# A nanobody against a bacterial DUF3173 domain-containing protein

An arginine projects from a helix of the target, a bacterial DUF3173 domain-containing protein, and the starting nanobody met it with hydrogen bonds from the backbone of CDR3. All structures here were modelled, and all binding outcomes were predicted from them rather than measured.

Target sequence: MVITKNELMKLGYGKYQSERIIRQAKAIMVSKSYTYYENRRLGLVPVESVEEVLDMKIEVEEDFQNHG

Starting nanobody: EVQLLESGGGEVQPGGSLRLSCAASGFTIDNYLLSWYRQAPGKQREWVSTILRSGRTLYAESVKGRFTISRDNAKNTLYLQMSSLRAEDTAVYYCAAIDLSDIDAPLETYWGQGTLVTVKP

The two are predicted to dock like this:
């Protein structure tokens, strides 16, 4: 599953905070040798990488409605 | 100018310990994602560990429980404490940094020169 800053904003993060979370998630992917994520225009990251940044589980849209 | 300088490598017996250091100059490590990698002869460089700005630590499964990444912002230095060393840990170890501060810039990795760790048979 992939996630963008828009999903983070729906969870209550501010716009700037969401952009910083995505950048950190991209940096984790780059650090693990996924050089695809070096691209500044790429706004999609694996949910797992965001979960690593935040140290929490992220509920994706497919599991929508049930979590408030 | 951004520079990373690793130190602390050497020869060690199986089961032994080493502490690697990576001194940064030309930038402060506060807003960087910092990582250790290693490259054994004839193999691709592999990720070992990452420390986030928050202090959250991530490890490759092969080193989890044996290696500890840490940082000292006052000394501008990244560390890797290695214990329970095995022959397969023999490699050149590199530190690396990724600037997190400019969200519009491409992510580029800055590399150190490497320090050799040899675990004797």
């Amino acid at each position: 599953m992939v996630i963008t800053k828009n999903e983070l904003m729906k969870l209550g993060y501010g716009k700037y905070q969401s952009e910083r979370i995505i950048r950190q998630a991209k940096a984790i992917m780059v650090s693990k040798s996924y050089t695809y994520y070096e691209n500044r225009r790429l706004g999609l990251v694996p949910v797992e990488s965001v979960e690593e940044v935040l140290d929490m589980k992220i509920e994706v849209e497919e599991d929508f409605q049930n979590h408030g | 100018e951004v520079q990373l300088l690793e130190s602390g490598g050497g020869e060690v017996q199986p089961g032994g310990s080493l502490r690697l250091s990576c001194a940064a100059s030309g930038f402060t490590i506060d807003n960087y994602l910092l990582s250790w990698y290693r490259q054994a002869p004839g193999k691709q460089r592999e990720w070992v560990s990452t420390i986030l700005r928050s202090g959250r630590t991530l490890y490759a499964e092969s080193v989890k429980g044996r290696f500890t990444i840490s940082r000292d912002n006052a000394k501008n230095t990244l560390y890797l404490q290695m214990s329970s060393l095995r022959a397969e840990d023999t490699a050149v170890y590199y530190c690396a940094a990724i600037d997190l501060s400019d969200i519009d810039a491409p992510l580029e990795t800055y590399w150190g020169q490497g320090t050799l760790v040899t675990v004797k048979p």

Numbering runs sequentially along each chain, without an antibody scheme. The target's arginine is Arg23, and further along its helix Ala27, Ile28, Val30 and Ser31 met mostly hydrophobic binder side chains. Each design was compared with the parent sequence, the best found up to that point, and replacements were carried forward only where stated.

## 1. S35R

Ser35 in CDR1 only grazed the target's Ser31. For the S35R variant, predicted affinity fell sharply relative to the parent sequence. No reliable binding pose emerged, perhaps because a long, charged side chain could not be accommodated against this largely uncharged stretch of helix.

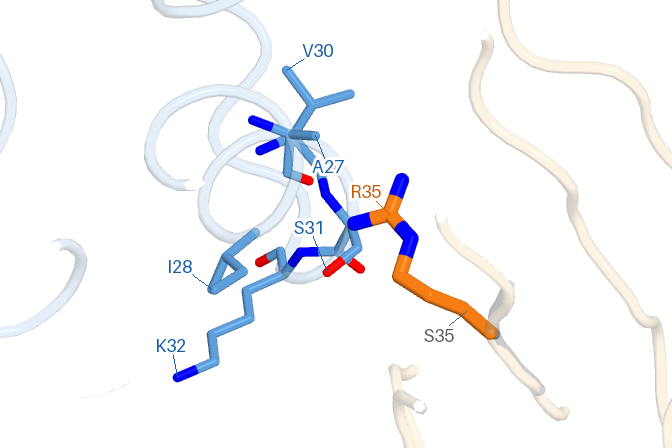
S35R is laid onto the earlier pose near target Val30 and Ser31, with the old side chain gray, the new one orange and target residues blue. Each close-up shows one of several predicted models, with close polar atoms joined by dashes; the text goes by what most predictions agree on, which may be fewer bonds.

## 2. R56S and D104S

Arg56 in CDR2 formed a salt bridge with target Asp55 and a hydrogen bond to the Glu52 backbone, while Asp104 in CDR3 brushed target Arg40. The binder bearing R56S and D104S was predicted to engage the target about as tightly as its parent. Both serines made only glancing contacts, suggesting that the salt bridge contributed little net energy.

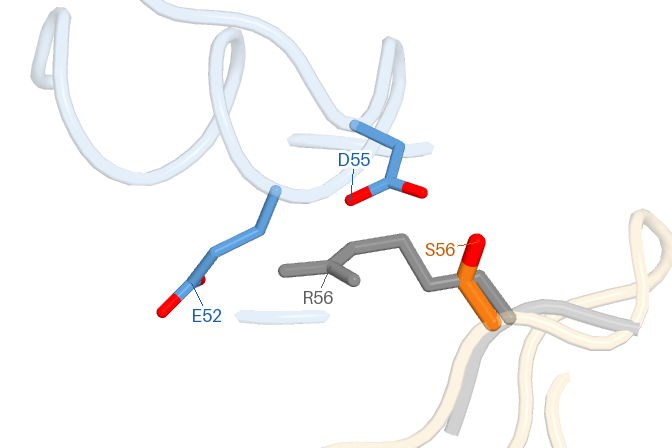
R56S is shown beside target Glu52 and Asp55.

## 3. R56F and L58R

In CDR2, Arg56 paired with target Asp55, and Leu58 rested against target Ile28 and Glu52. When R56F and L58R were introduced, modelled binding stayed about the same. Phe56 lay against Asp55, but Arg58 scarcely reached Glu52, and contacts made by the binder's Trp47, Thr50 and Leu100 were lost. The contacts do not explain why these losses cost so little.

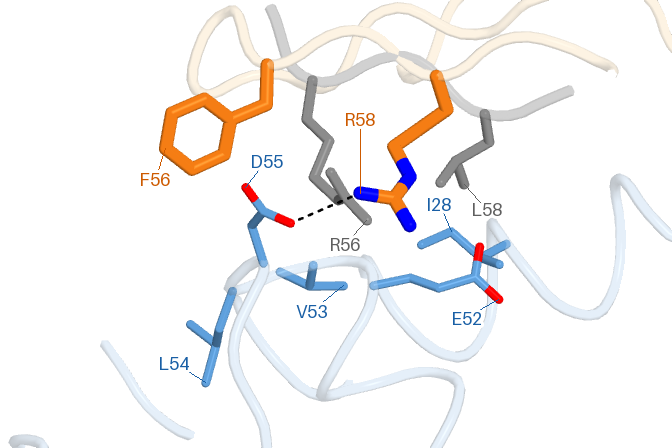
R56F and L58R are shown with target Ile28, Glu52 and Asp55.

## 4. I103Y

Ile103 in CDR3 lay across target Tyr16, Glu19, Arg20 and Arg23. For the I103Y variant, computed affinity stayed roughly level. The tyrosine settled against target Glu19 and Ile22 and bonded to Arg23 through its backbone, while the binder's Leu100 lost its bond to that arginine. One set of contacts apparently substituted for another.

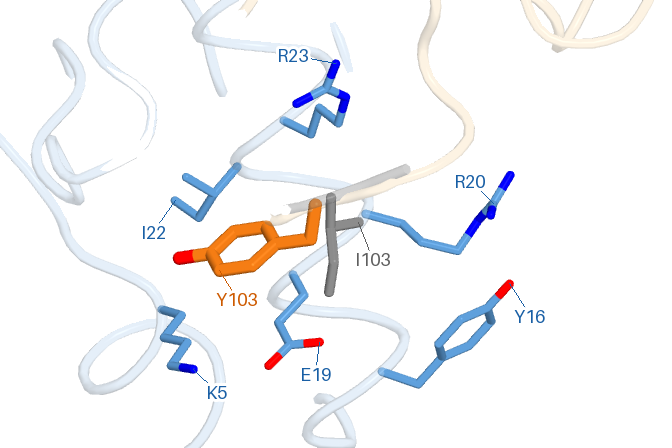
I103Y is shown among target Tyr16, Glu19, Arg20, Ile22 and Arg23.

## 5. D104S and A105R

The binder's Asp104 skimmed target Arg40, and its Ala105 backbone bonded to target Arg23. With D104S and A105R, the nanobody was expected to bind about as tightly as the parent sequence. Both contacts persisted, probably because neither depended on a particular side chain.

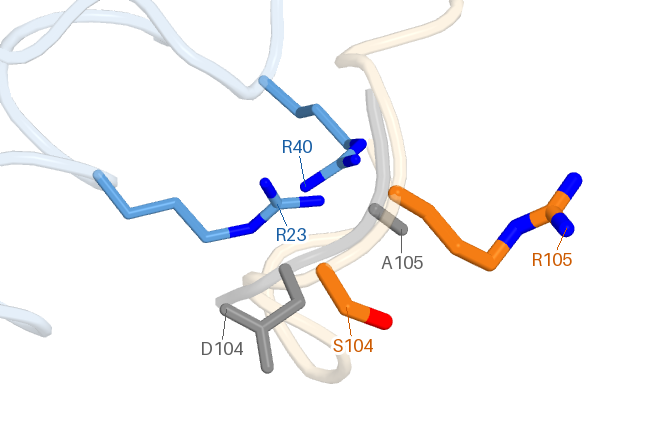
A105R and D104S are shown near target Arg23 and Arg40.

## 6. S35Y

The binder's small Ser35 made only marginal contact with target Ser31. When S35Y was introduced, predicted binding improved, and this design became the parent sequence. Tyr35 pressed against Ser31, while framework Tyr37 lost its contacts there and the binder's Leu107 left target Val30. The ring probably filled space that serine left empty, without bringing in arginine's charge.

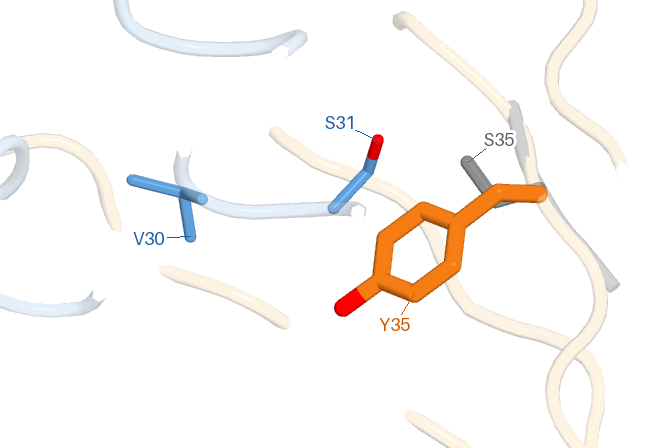
S35Y is shown beside target Val30 and Ser31.

## 7. L58Y and A105V

The binder's Leu58 touched target Ile28 and Glu52, and its Ala105 backbone held target Arg23. For the variant with L58Y and A105V, predicted affinity fell steeply. The complex could not be modelled with confidence. Tyrosine may have crowded Ile28, or the branched valine may have strained CDR3, but the two effects were not separated.

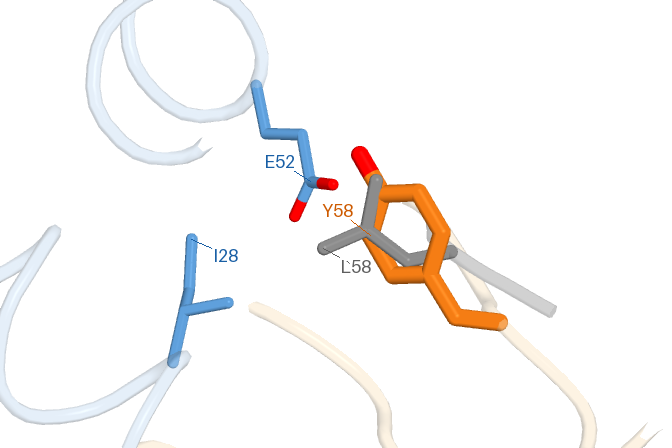
L58Y is shown with target Ile28 and Glu52.

## 8. D102W and L107D

In CDR3, the Asp102 backbone bonded to target Arg23, while Leu107 covered target Arg23, Lys26 and Ala27 and paired backbones with Glu38. The binder bearing D102W and L107D was predicted to engage the target far less tightly than its parent. No dependable pose was found. Burying aspartate in place of leucine is a plausible cause, although the bulky tryptophan may have contributed.

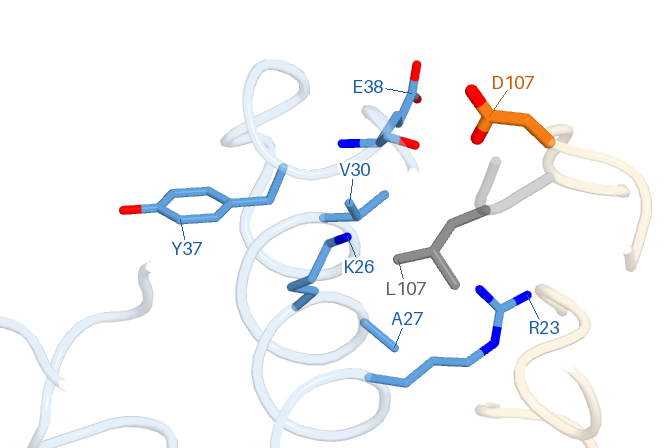
L107D is laid onto the earlier pose near target Arg23, Lys26, Ala27 and Glu38.

## 9. L52V and L58S

Leu52 and Leu58 of CDR2 both leaned on target Ile28, with Leu58 also reaching Glu52. When L52V and L58S were introduced, modelled binding weakened greatly. Val52 still met Ile28, but Ser58 only brushed target Lys32 and Glu52, and contacts shifted in CDR3. Since Leu58 was replaced without evident cost in design 3, shrinking both leucines together may have been what left Ile28 too poorly covered.

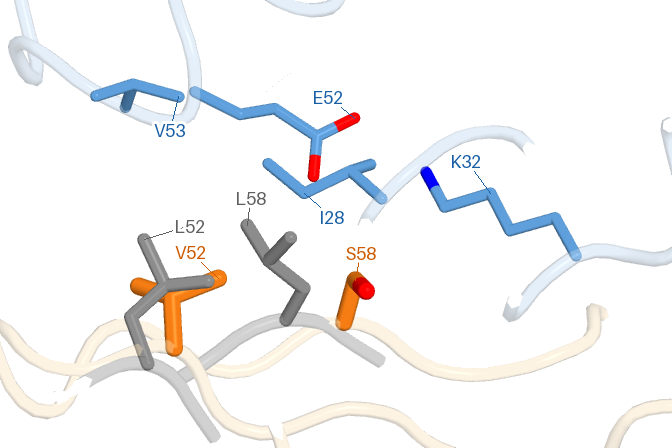
L52V and L58S are shown with target Ile28, Lys32 and Glu52.

## 10. D102L, P106D and L107I

In CDR3, Asp102 bonded through its backbone to target Arg23, Pro106 rested on target Arg40, and Leu107 covered target Arg23, Lys26 and Ala27. For the variant with D102L, P106D and L107I, predicted affinity rose, and all three replacements entered the parent sequence.

Leu102 kept the Arg23 bond, and Asp106 hydrogen-bonded to the Arg40 backbone. Ile107 fitted against target Lys26, Ala27, Val30 and Glu38, preserving the backbone pairing with Glu38. Better packing and an acid near Arg40 may have outweighed contacts lost by the binder's Ile98 and Leu100, though no single replacement can be credited.

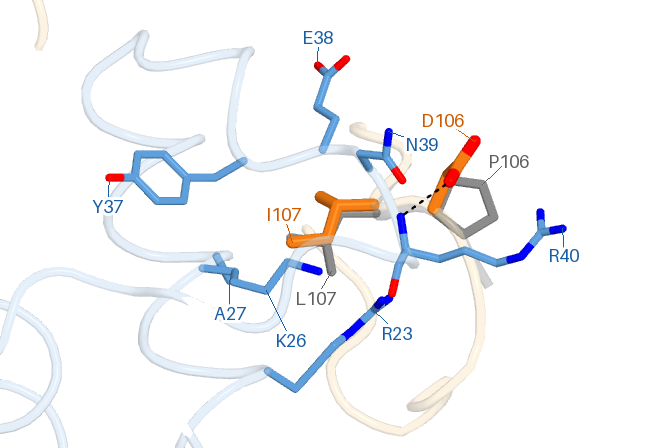
L107I and P106D are shown with target Lys26, Ala27, Glu38 and Arg40.

## 11. D104S

The binder's Asp104 still lay at the fringe of target Arg40. Bearing D104S alone, the nanobody was predicted to bind about as tightly as its parent. Serine made the same faint contact, suggesting that the charge here mattered little.

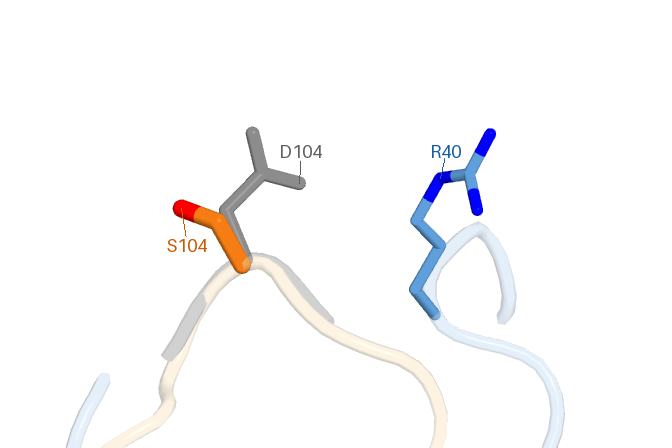
D104S is shown near target Arg40.

## 12. L33W and L102Q

Leu33 in CDR1 sat on target Ala27 and Ile28, and the binder's Leu102 backbone bonded to target Arg23. When L33W and L102Q were introduced, computed binding weakened severely. Gln102 kept the bond and Trp33 additionally reached target Gln24. Among other shifts, however, the binder's Leu52 lost Ile28, Asp99 lost Arg23 and Leu100 lost Gln24. The large indole probably displaced its neighbours, although glutamine may share responsibility.

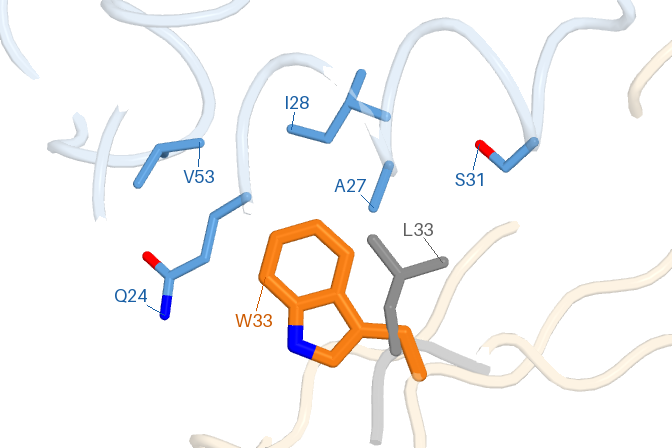
L33W is shown against target Gln24, Ala27 and Ile28.

## 13. A105K

The binder's Ala105 met target Arg23 through its backbone. For the A105K variant, predicted affinity remained about level. Lysine preserved that bond, as arginine had, which suggests room for a long side chain.

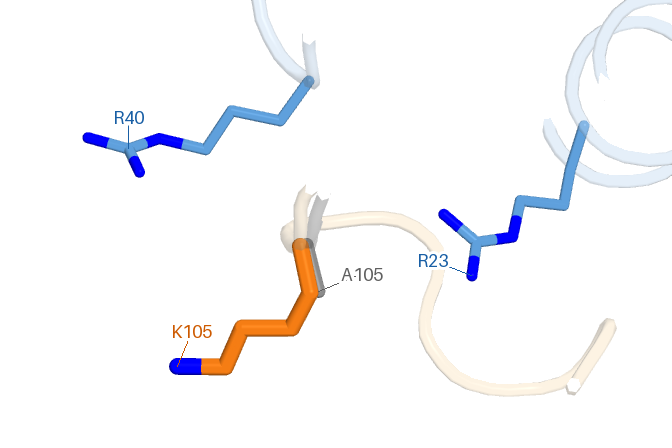
A105K is shown near target Arg23 and Arg40.

## 14. N31D and A105E

Asn31 in CDR1 had no lasting target contact, while the binder's Ala105 backbone bonded to target Arg23. The binder bearing N31D and A105E was predicted to engage the target more tightly, and it became the parent sequence.

Asp31 formed a salt bridge with target Arg20, and Glu105 retained the backbone bond. The binder's Leu100 gained a backbone bond to Arg20, and its Asp106 settled against target Arg40. The salt bridge is an attractive explanation, but either acid could have complemented this arginine-rich surface.

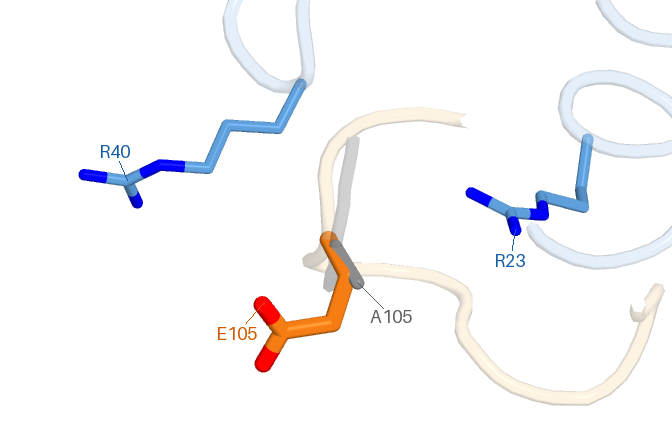
A105E is shown near target Arg23 and Arg40.

## 15. Y35P, R56K and I103L

The binder's Tyr35 touched target Ser31, its Arg56 held Glu52 and Asp55, and its Ile103 covered Tyr16, Glu19 and Arg20. When Y35P, R56K and I103L were introduced, predicted binding weakened greatly. The new residues kept most local contacts and framework Tyr37 returned to Ser31, but the binder's Asp31 and Leu100 lost their bonds to Arg20. Positions 56 and 103 had tolerated larger changes, so proline, which can distort a β-strand, is the likeliest cause.

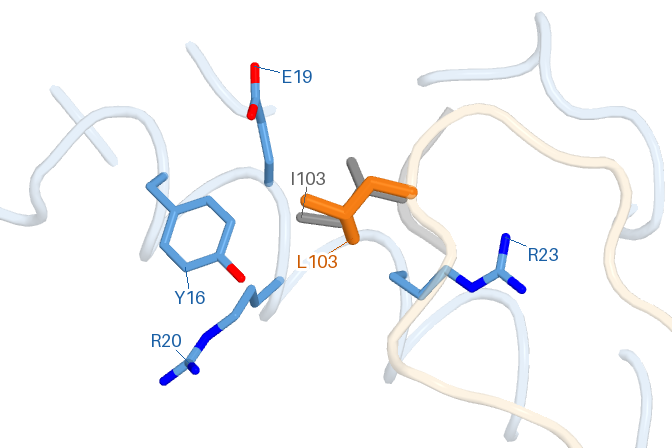
I103L is shown among target Tyr16, Glu19, Arg20 and Arg23.

## 16. D104E

The binder's Asp104 hardly reached target Arg40. For the D104E variant, computed affinity was essentially unchanged. The longer acid made no firmer contact, consistent with a position at the edge of the interface.

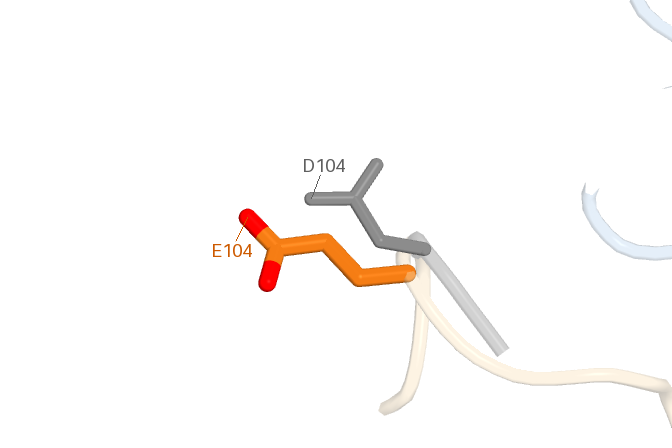
D104E is shown with no target residue close enough to be drawn.

## 17. L33M

The binder's Leu33 rested on target Ala27 and Ile28. With L33M, the nanobody was predicted to bind less tightly than the parent sequence. Methionine touched the same residues, but hydrogen bonds from the binder's Thr50 to target Ser31 and from its Leu100 to target Arg20 disappeared. Leucine's compact, branched shape may have seated the surrounding interface better.

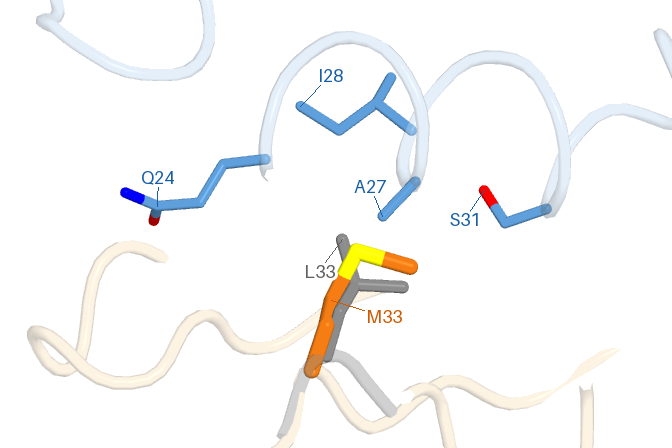
L33M is shown with target Gln24, Ala27, Ile28 and Ser31.

## 18. D99G, L102V and D104P

In CDR3, the backbones of Asp99 and Leu102 bonded to target Arg23, and Asp104 grazed target Arg40. When D99G, L102V and D104P were introduced, modelled binding weakened drastically. No trustworthy pose remained. Glycine, valine and proline each alter backbone preferences, so together they may have disrupted the loop around Arg23.

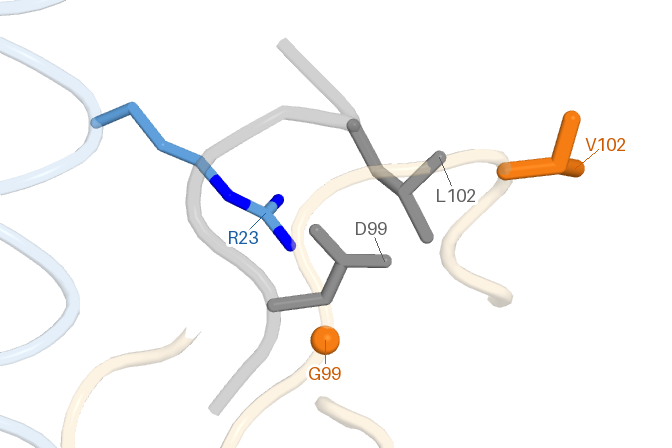
L102V and D99G are laid onto the earlier pose beside target Arg23.

## 19. T109V

Thr109 in CDR3 lightly touched target Val30. For the T109V variant, predicted affinity stayed about level. Valine's contact was just as slight, so exchanging a hydroxyl for a methyl probably buried little additional surface.

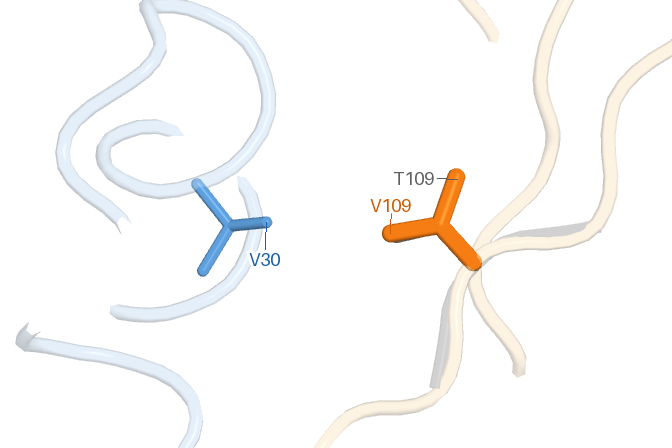
T109V is shown beside target Val30.

## The final design and what the target favors

Design 14 was the best overall, carrying N31D, S35Y, D102L, A105E, P106D and L107I. It was predicted to bind far better than the starting nanobody, and its interface was modelled with confidence.

Final sequence: EVQLLESGGGEVQPGGSLRLSCAASGFTIDDYLLYWYRQAPGKQREWVSTILRSGRTLYAESVKGRFTISRDNAKNTLYLQMSSLRAEDTAVYYCAAIDLSLIDEDIETYWGQGTLVTVKP

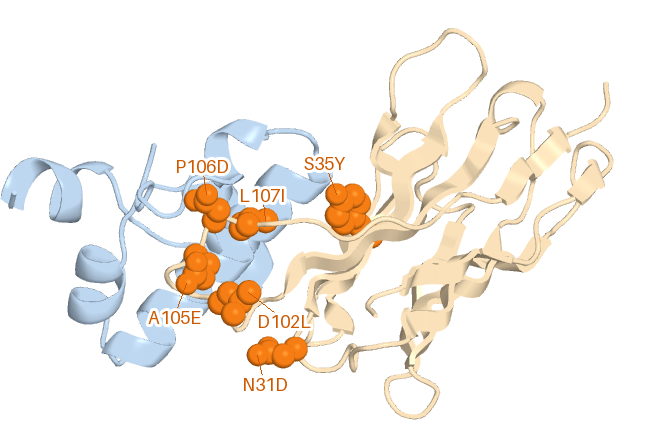
The whole final complex is shown with the target pale blue, the binder pale orange and side chains that differ from the start as orange spheres.

The predictions favor well-fitted aliphatic side chains over target Ala27, Ile28 and Val30, supplied by the binder's Leu33, Leu52, Leu58, Ile98 and Ile107, with Tyr35 against target Ser31. They also favor a CDR3 whose backbone holds target Arg23 at positions 99, 102 and 105 and pairs with target Glu38 at 107. Acids at binder positions 31, 105 and 106 appear to suit the target's arginines, although each arrived alongside other replacements. Binder positions 56, 103, 104 and 109 tolerated some change without predicted gain.

The predictions argue against arginine at binder position 35 and methionine at 33. Less directly, because the replacements came in groups, they disfavor tryptophan at 33, proline at 35, aspartate at 107, shrinking 52 and 58 together, and changes likely to reshape the loop around the target's Arg23.